Target, the ribonuclease P protein component from Microcystis aeruginosa: MGLPQIHRLKHRQDFQAVYGTGKRYHGSHLTLISLEDSCPDAPGPSRFGISISKKVSKKAVVRNRLKRQIRAVIRELLPEIAAGWRGIIIIRPGAIECNYEHFLRELKQLLVKANIIHGH
Starting binder, a nanobody (both chains are numbered sequentially): QVQLQESGGGLVQAGGSLRLSCAASGTSVSTNVVGWYRQAPGKERELVASIYGGGRTYYADSVKGRFTISRDNAKNTVYLQMNSLKPEDTAVYYCAVSEQDPRDGTLIEEYWGQGTQVTVSS

Modelled complex:
């Protein structure tokens, strides 16, 4: 179940646009690539995709578990997430050792740096 | 194994031109997103230009009208033509390929070259 459909990147062209034009923010175990939608006067829901290298784990079960954790983190943060963004979260090597609270803290920090979440 | 080899950097006087090349092996420049990034000392790496999709291009405002990205699919190579160079263009320039899964568009892997130095003198 994870992330609601309106908050998912679905189209290959959206992934290409984010990779090609988005800004990168690097954390210890996650990278955020963010792209602001071009129509800020009527922004739609922010949408996210998750990528993970086989370097993190060769086992699909492990990679799918990590993706589910990141989707759950995004879902918890949705009330704070501004509209009108496309984001890709890349799970990097070493992430296997992270727990949910670590991902929550790290992803929130990256989203604040990207101005997708208002920082205090 | 994927390898990206940048070339064409060097020292040039302001107003001059350079052409950077990024020769790729083990991945395709025609079907993936290819970007040129630069990093000046003490600054964050920034996207300068990219080419993606059916030949769509992106340029940072600071280089628009002066830089042109292009690709040669037969040589599996991407170019950055840099004209009207300014001292503020001085940086290490990196080529990056964002390789996508053809089924869902998610990133398989992101590959980076070693970088090539561009120095623009007054």
């Amino acid at each position: 179940m994870g992330l609601p459909q309106i908050h998912r990147l679905k189209h290959r062209q959206d992934f290409q646009a984010v990779y090609g034009t988005g800004k990168r923010y690097h954390g210890s175990h996650l990278t955020l690539i963010s792209l602001e939608d071009s129509c800020p006067d009527a922004p739609g829901p922010s949408r996210f995709g998750i990528s993970i290298s086989k370097k993190v784990s060769k086992k699909a079960v492990v990679r799918n578990r990590l993706k589910r954790q990141i989707r759950a983190v995004i879902r918890e943060l949705l009330p704070e997430i501004a509209a009108g963004w496309r984001g890709i979260i890349i799970i990097r090597p070493g992430a296997i050792e992270c727990n949910y609270e670590h991902f929550l803290r790290e992803l929130k920090q990256l989203l604040v740096k990207a101005n997708i979440i208002h920082g205090h | 194994q994927v390898q990206l080899q940048e070339s064409g950097g060097g020292l040039v006087q302001a107003g001059g031109s350079l052409r950077l090349s990024c020769a790729a092996s083990g991945t395709s420049v025609s079907t993936n997103v290819v970007g040129w990034y630069r990093q000046a000392p003490g600054k964050e790496r920034e996207l300068v230009a990219s080419i993606y999709g059916g030949g769509r291009t992106y340029y940072a405002d600071s280089v628009k009208g002066r830089f042109t990205i292009s690709r040669d699919n037969a040589k599996n190579t991407v170019y950055l033509q840099m004209n009207s160079l300014k001292p503020e263009d001085t940086a290490v320039y990196y080529c990056a390929v964002s390789e996508q899964d053809p089924r869902d568009g998610t990133l398989i892997e992101e590959y980076w070259g070693q970088g090539t130095q561009v120095t623009v003198s007054s």

The structures and binding effects described here are all computed from structure-based predictions; none has been measured.

## Step 1: positions 100 and 105

What happens when Q100M + G105Y exchanges a polar side chain for a greasy one, and a glycine for a large aromatic, within the binder's CDR3 loop?

Result: The pair ranks higher than the starting design in predicted binding and becomes the current lead. Gln100 hydrogen-bonds to the target's Gln16 and packs against its Tyr19. Met100 gives up that hydrogen bond but packs against Phe15, Gln16 and Tyr19. Gly105 only grazes the target, whereas Tyr105 lies against His11, Arg12 and Phe15. A likely reason is that larger, less polar side chains cover this partly aromatic surface better. The swaps arrive together, so their shares cannot be separated.

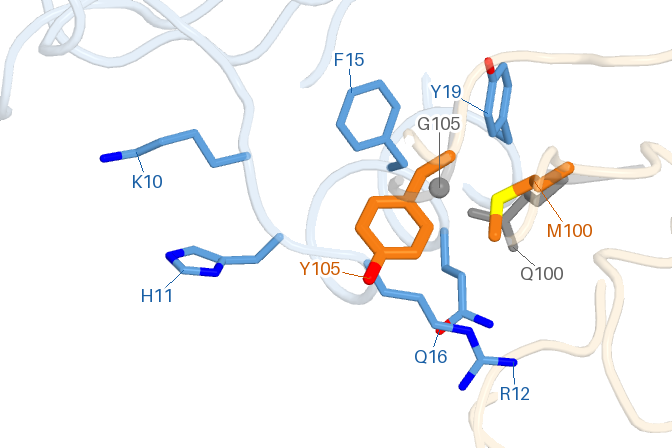
Close-up of Q100M + G105Y with the target's Lys10, His11, Arg12, Phe15, Gln16 and Tyr19; the old side chains are gray, the new ones orange and the target's residues blue. Throughout, dashed lines are the polar contacts of just the one model drawn; the text goes by what most predictions agree on, which may be fewer bonds.

## Step 2: positions 52 and 58

Can two CDR2 tyrosines be replaced, one by a smaller ring and the other by a flexible chain, through Y52H + Y58M?

Result: This pair ranks lower, so the current lead stays. Tyr52 spans the target's Gln16, Ala17 and Thr21, while His52 keeps only Gln16. Met58 still packs against Thr21, just as Tyr58 does. The lost coverage at 52 may explain the drop, since histidine is smaller and more polar than tyrosine, but the test does not isolate it.

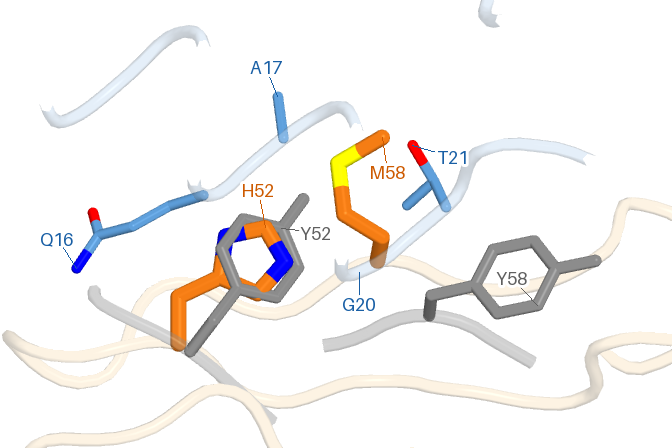
Close-up of Y52H + Y58M with the target's Gln16, Ala17, Gly20 and Thr21.

## Step 3: positions 52 and 109

What if Tyr52 loses only its hydroxyl while, over in CDR3, an acidic residue becomes a basic one? The swaps are Y52F + E109K.

Result: Again the predicted rank is lower, and the current lead is kept. Glu109 forms a salt bridge with the target's Lys55; Lys109 places a second positive charge near that same lysine. Repulsion there probably hurts. Phe52 also keeps its contact with Thr21 but loses Gln16 and Ala17, so the charge reversal cannot take all the blame.

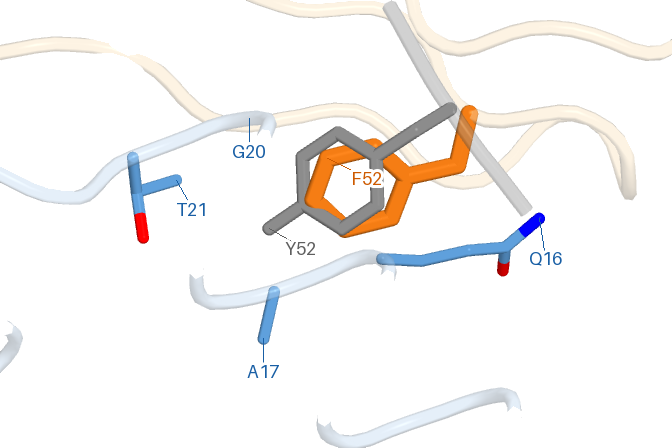
Close-up of Y52F with the target's Gln16, Ala17, Gly20 and Thr21.

## Step 4: position 33

How much can one extra carbon matter? V33I slightly enlarges a greasy side chain in CDR1.

Result: It ranks much higher, and the design with Ile33 becomes the current lead. The swap is made alone, so the gain belongs to it. The contacts do not explain its size, however: Val33 packs against the target's Gln16 and Tyr19, while Ile33 is modelled against Tyr19 only. Elsewhere, Ser50 no longer packs against Gly20, Tyr105 leaves His11, and Thr106 shifts from Ser51 to Ser53. A slightly fuller greasy side chain may suit the space beside Tyr19, but that remains a guess.

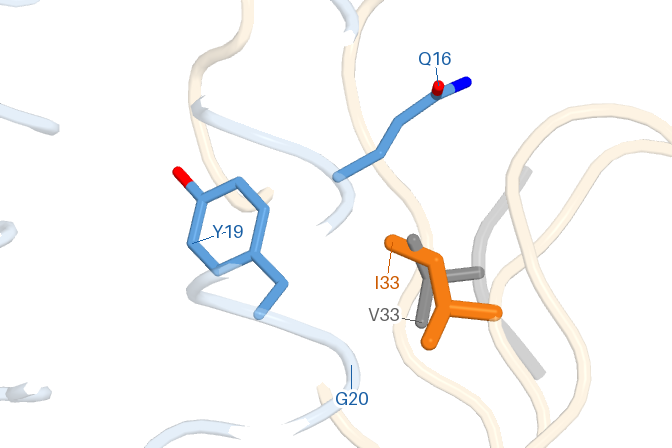
Close-up of V33I with the target's Gln16, Tyr19 and Gly20.

## Step 5: positions 50 and 52

Do two CDR2 hydroxyls matter? S50G + Y52F removes both, one from a serine and one from a tyrosine.

Result: The design ranks much lower, and the current lead stands. The side chain of Ser50 hydrogen-bonds to the backbone of the target's Gly20; Gly50 has no side chain to do so and holds no steady contact. Phe52 still packs against Gln16 and Ala17 but loses Thr21. Tyr37 gains hydrogen bonds to Arg24 and the Gly20 backbone, yet these do not rescue the rank. Losing polar groups that hydrogen-bond is a plausible cause, with the two swaps unseparated.

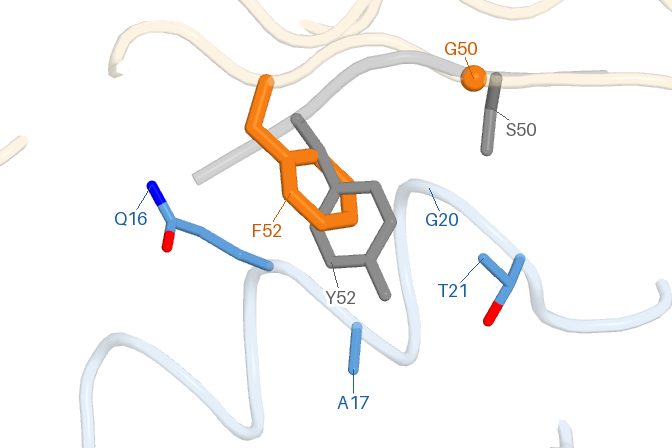
Close-up of S50G + Y52F with the target's Gln16, Ala17, Gly20 and Thr21.

## Step 6: position 105

What does the tyrosine at 105 contribute by itself? Y105G takes its side chain away and leaves the rest of the current lead alone.

Result: Without it, the design ranks much lower, and Tyr105 is retained. In the current lead, Tyr105 packs against the target's Arg12 and Phe15, and its backbone hydrogen-bonds to Tyr19. Gly105 merely skims these residues. The neighboring Met100 also loses its contacts with Arg12, Phe15 and Gln16. Because this swap stands alone, the fall can be assigned to it: a broad aromatic side chain appears to be needed to fill this spot.

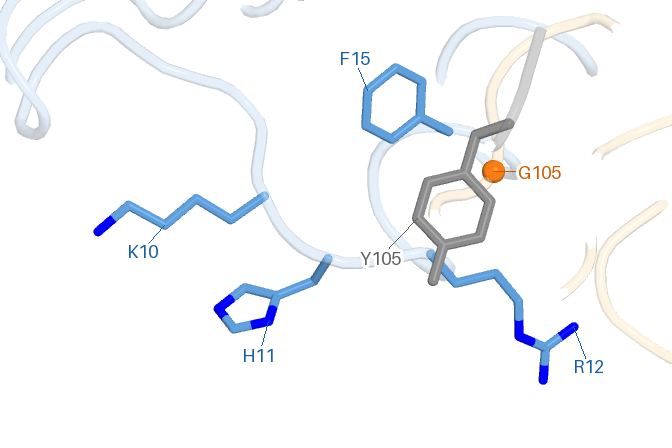
Close-up of Y105G with the target's Lys10, His11, Arg12 and Phe15.

## Step 7: positions 100 and 108

Would CDR3 accept a polar side chain at 100 and a slightly shorter greasy one at 108? The swaps are M100Q + I108V.

Result: This one ranks much lower, leaving the current lead unchanged. Met100 touches the target's Arg12, Phe15, Gln16 and Tyr19, but Gln100 reaches only Tyr19. Val108, like Ile108, makes only slight contact. Tyr105 also loses its backbone hydrogen bond to Tyr19. The shrunken packing at 100 is the clearest change, and a polar side chain may suit the spot less well, though I108V could contribute too.

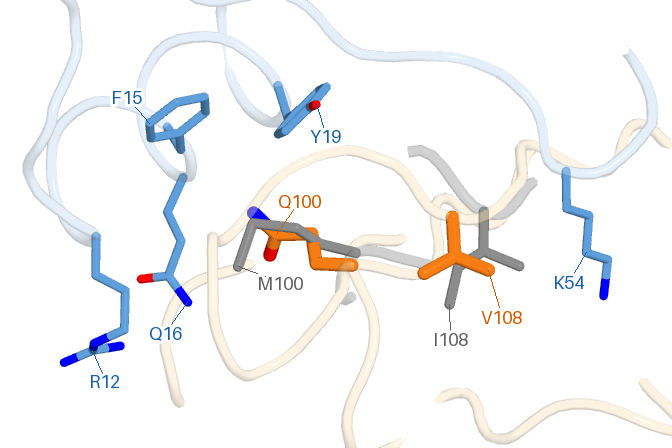
Close-up of M100Q + I108V with the target's Arg12, Phe15, Gln16, Tyr19 and Lys54.

## Step 8: positions 53 and 58

Is there room for small changes in CDR2, with a methyl group added at 53 and a different ring at 58? The swaps are G53A + Y58H.

Result: The pair ranks level with the current lead, which is kept. Ala53 gains a backbone hydrogen bond to the target's Gln16, where Gly53 barely makes contact. His58 packs against Thr21, as Tyr58 does. Nearby, Tyr52 trades its packing on Thr21 for a hydrogen bond to it. Little is lost overall, which fits the unchanged rank.

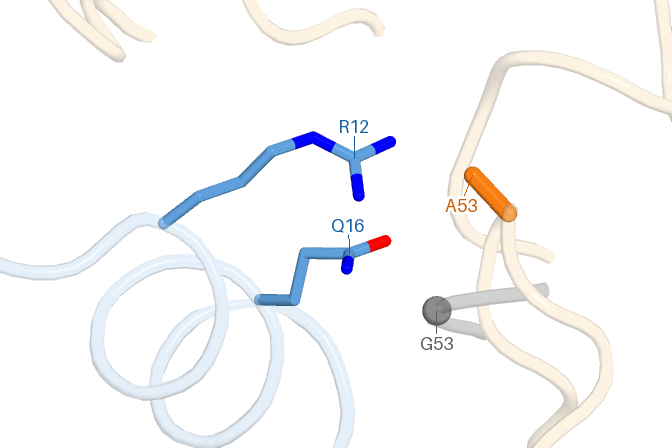
Close-up of G53A with the target's Arg12 and Gln16.

## Step 9: positions 50 and 105

What if Ser50 in CDR2 becomes glycine while the CDR3 tyrosine at 105 becomes a long, positively charged side chain? This is S50G + Y105R.

Result: The predicted rank is much lower, so neither swap is carried forward. The model does not settle on a reliable placement for this variant, so its new contacts cannot be read. What is at stake is clear from the current lead: Ser50's hydrogen bond to the Gly20 backbone, and Tyr105's packing on the target's Arg12 and Phe15. An arginine placed near Arg12 probably meets like charge, but the pair leaves the blame shared.

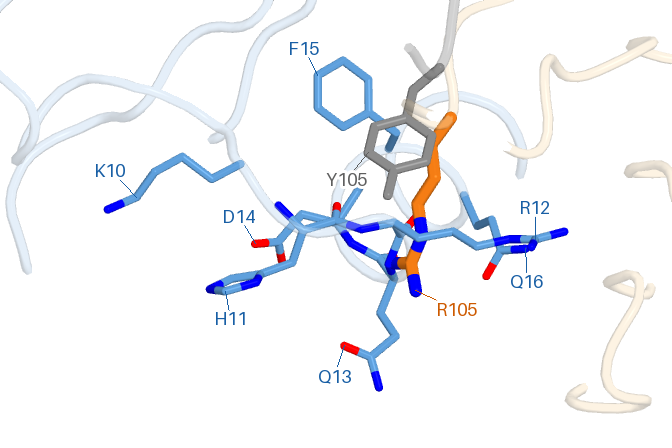
Close-up of Y105R, with the variant laid onto the earlier design's pose, and the target's Lys10, His11, Arg12, Gln13, Asp14, Phe15 and Gln16.

## Step 10: position 33

If position 33 is greasy, does a bulky aromatic ring fit there? I33F tries one in CDR1.

Result: Phe33 ranks much lower, and Ile33 stays in the current lead. Ile33 packs against the target's Tyr19; with Phe33, no dependable binding pose emerges, so there is no new contact to compare. Since this is a single swap, the loss is its own. The ring may simply be too large for the space.

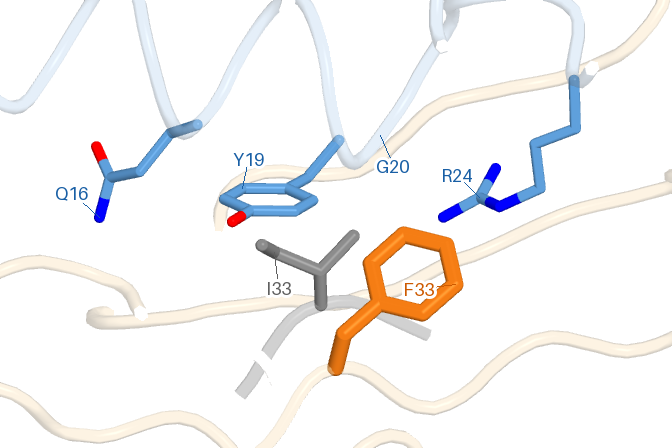
Close-up of I33F with the target's Gln16, Tyr19, Gly20 and Arg24.

## Step 11: positions 50 and 52

Can CDR2 take a negative charge at 50 together with a small greasy side chain at 52? The swaps are S50D + Y52V.

Result: Much lower in rank, this pair is set aside and the current lead remains. Here too the predicted pose is too uncertain to interpret. In the current lead, Ser50 hydrogen-bonds to the backbone of the target's Gly20, and Tyr52 covers Gln16, Ala17 and Thr21. Valine is much smaller than tyrosine and probably cannot cover the same surface; the effect of the new charge cannot be told apart from that.

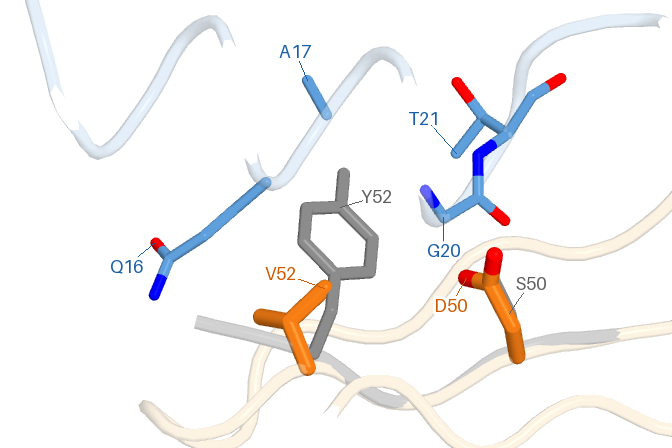
Close-up of S50D + Y52V, with the variant laid onto the earlier design's pose, and the target's Gln16, Ala17, Gly20 and Thr21.

## Step 12: positions 100 and 105

What if both CDR3 positions from the first step go back to their original residues, through M100Q + Y105G?

Result: The reverted pair ranks much lower, and the current lead holds. Gln100 keeps the target's Gln16 and Tyr19 but loses Arg12 and Phe15. Gly105 again gives up the packing on Arg12 and Phe15. Y105G alone already ranks much lower, so it can account for much of this; the lost greasy surface at 100 may add to it.

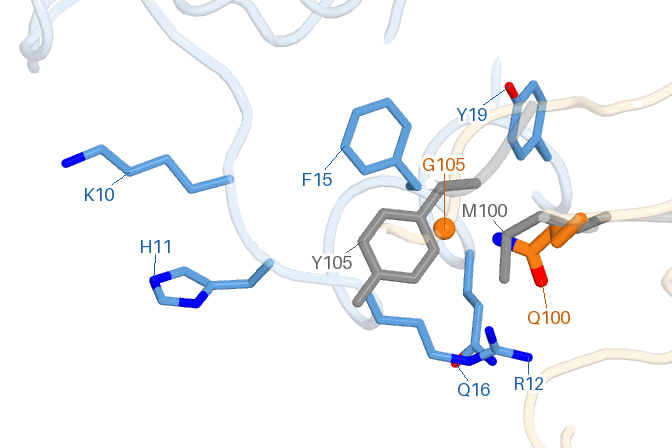
Close-up of M100Q + Y105G with the target's Lys10, His11, Arg12, Phe15, Gln16 and Tyr19.

## Step 13: positions 98 and 107

What follows when CDR3 gains a greasy side chain at 98 and gives one up for a polar side chain at 107? The swaps are S98L + L107Q.

Result: The design ranks higher and becomes the current lead. Ser98 barely meets the target, while Leu98 packs against Tyr19. Leu107 packs against Tyr19 and makes backbone hydrogen bonds to Tyr19 and Ser51. Gln107 instead uses its side chain to hydrogen-bond to the backbone of Ile52 and to Arg63. There is a cost, as Glu109 loses its salt bridge with Lys55. Leucine's greasy contact with an aromatic residue plausibly helps, but the credit is shared.

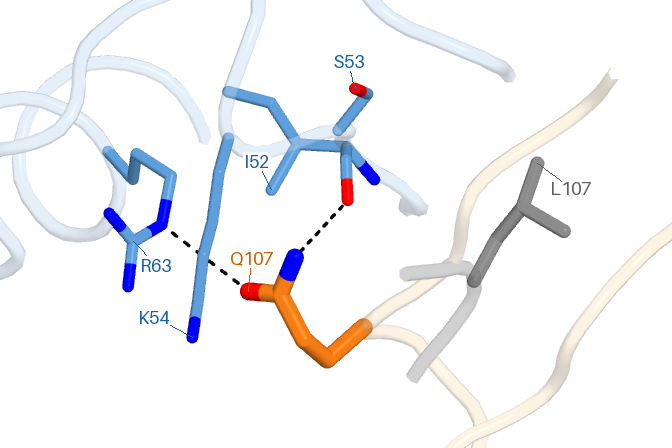
Close-up of L107Q, with the old binder laid onto the new pose, and the target's Ile52, Ser53, Lys54 and Arg63.

## Step 14: positions 58 and 106

Can Tyr58 in CDR2 shrink to serine while Thr106 in CDR3 becomes larger and fully greasy? This is Y58S + T106L.

Result: It ranks much lower, and the current lead is unchanged. Ser58 still packs against the target's Thr21. Thr106 hydrogen-bonds to Lys67 and pairs backbone to backbone with Ile52; Leu106 loses both, although it packs against Phe15, Gly49, Ile50 and Ser51 and gains a backbone hydrogen bond to Ser51. Leucine's side chain cannot hydrogen-bond, which may be part of the problem, but Y58S is not ruled out.

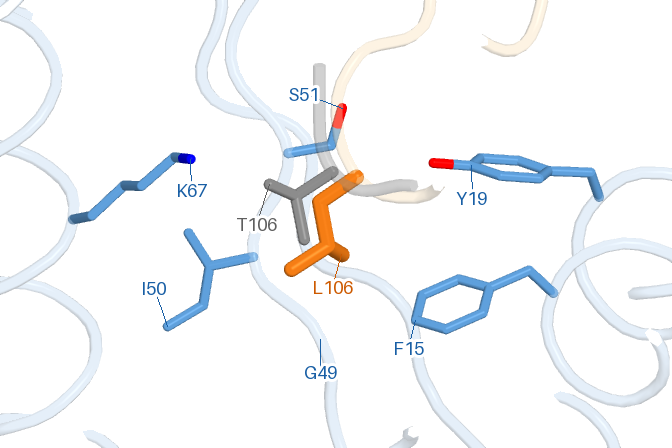
Close-up of T106L with the target's Phe15, Tyr19, Gly49, Ile50, Ser51 and Lys67.

## Step 15: position 107

Does Gln107 have to be glutamine? Q107H tests another polar side chain at this CDR3 position.

Result: His107 ranks level with Gln107, and the current lead is kept. The histidine loses the hydrogen bonds to the Ile52 backbone and to Arg63 and packs against the target's Lys54 instead. The new contact may offset the old ones, so Gln107's particular hydrogen bonds do not look indispensable.

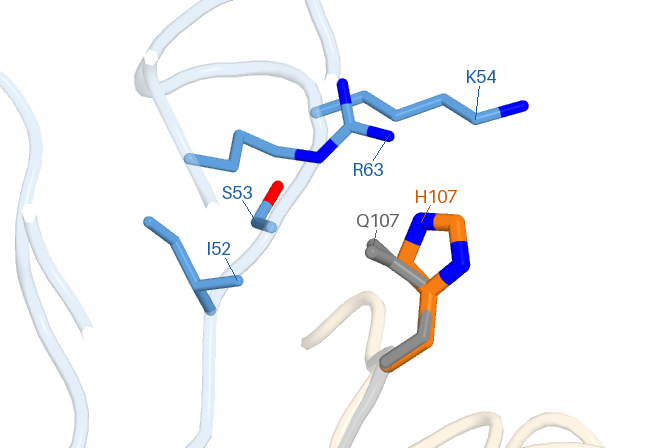
Close-up of Q107H with the target's Ile52, Ser53, Lys54 and Arg63.

## Step 16: positions 50 and 52

If position 50 keeps a hydroxyl, can Tyr52 be made small? S50T + Y52V tries this in CDR2.

Result: The pair ranks lower, and the current lead remains. Thr50 preserves the hydrogen bond to the Gly20 backbone and also packs against that glycine. Val52, by contrast, just brushes Gln16, where Tyr52 covers Gln16, Ala17, Gly20 and Thr21. The smaller side chain at 52 is therefore the likelier source of the loss, though the two are not tested apart.

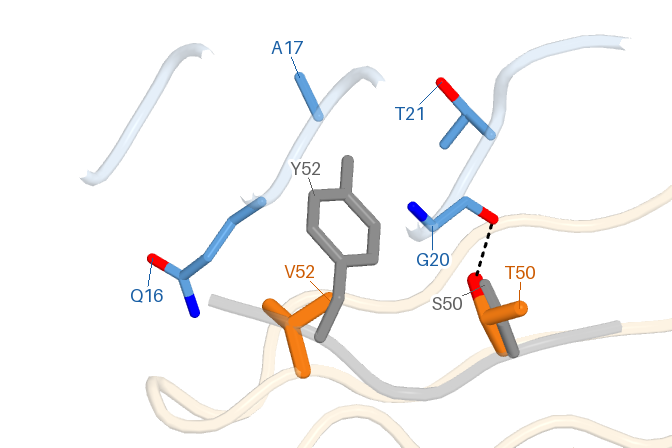
Close-up of S50T + Y52V with the target's Gln16, Ala17, Gly20 and Thr21.

## The best design and what this target wants

The overall best is the lead from Step 13, carrying Q100M + G105Y + V33I + S98L + L107Q, and it ranks much higher than the starting design: QVQLQESGGGLVQAGGSLRLSCAASGTSVSTNIVGWYRQAPGKERELVASIYGGGRTYYADSVKGRFTISRDNAKNTVYLQMNSLKPEDTAVYYCAVLEMDPRDYTQIEEYWGQGTQVTVSS

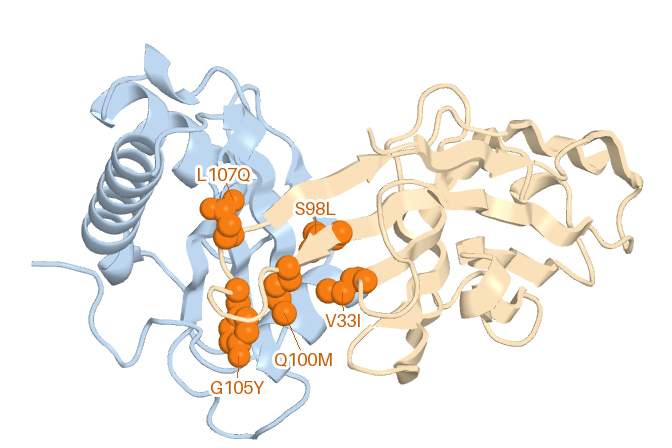
The whole final complex, with the target pale blue, the binder pale orange and the side chains that differ from the start shown as orange spheres.

What do the predictions favor against this target? Above all, greasy and aromatic coverage of the surface around Phe15, Gln16 and Tyr19. The firmest lessons come from single swaps: isoleucine at 33 beats both valine and phenylalanine, and tyrosine at 105 far outranks glycine. Methionine at 100 and leucine at 98 fit the same pattern, but they are tested only in pairs.

In CDR2, the safest choice is to keep Tyr52, whose broad side chain covers Gln16 through Thr21; every pair that replaces it ranks lower. Ser50, which hydrogen-bonds to the Gly20 backbone, is also worth keeping, with the same doubt about shared blame. Positions 53 and 58 look more forgiving, since G53A + Y58H ranks level.

Along the strand near Ile52, a threonine at 106 that can hydrogen-bond seems preferable to leucine, while 107 accepts glutamine or histidine. Glu109 and Glu110 suit the basic residues nearby: Glu110 forms a salt bridge with Arg24, though it is never varied. What to avoid is added positive charge near Arg12 or Lys55, a bulky ring at 33, and small side chains at 52 or 105.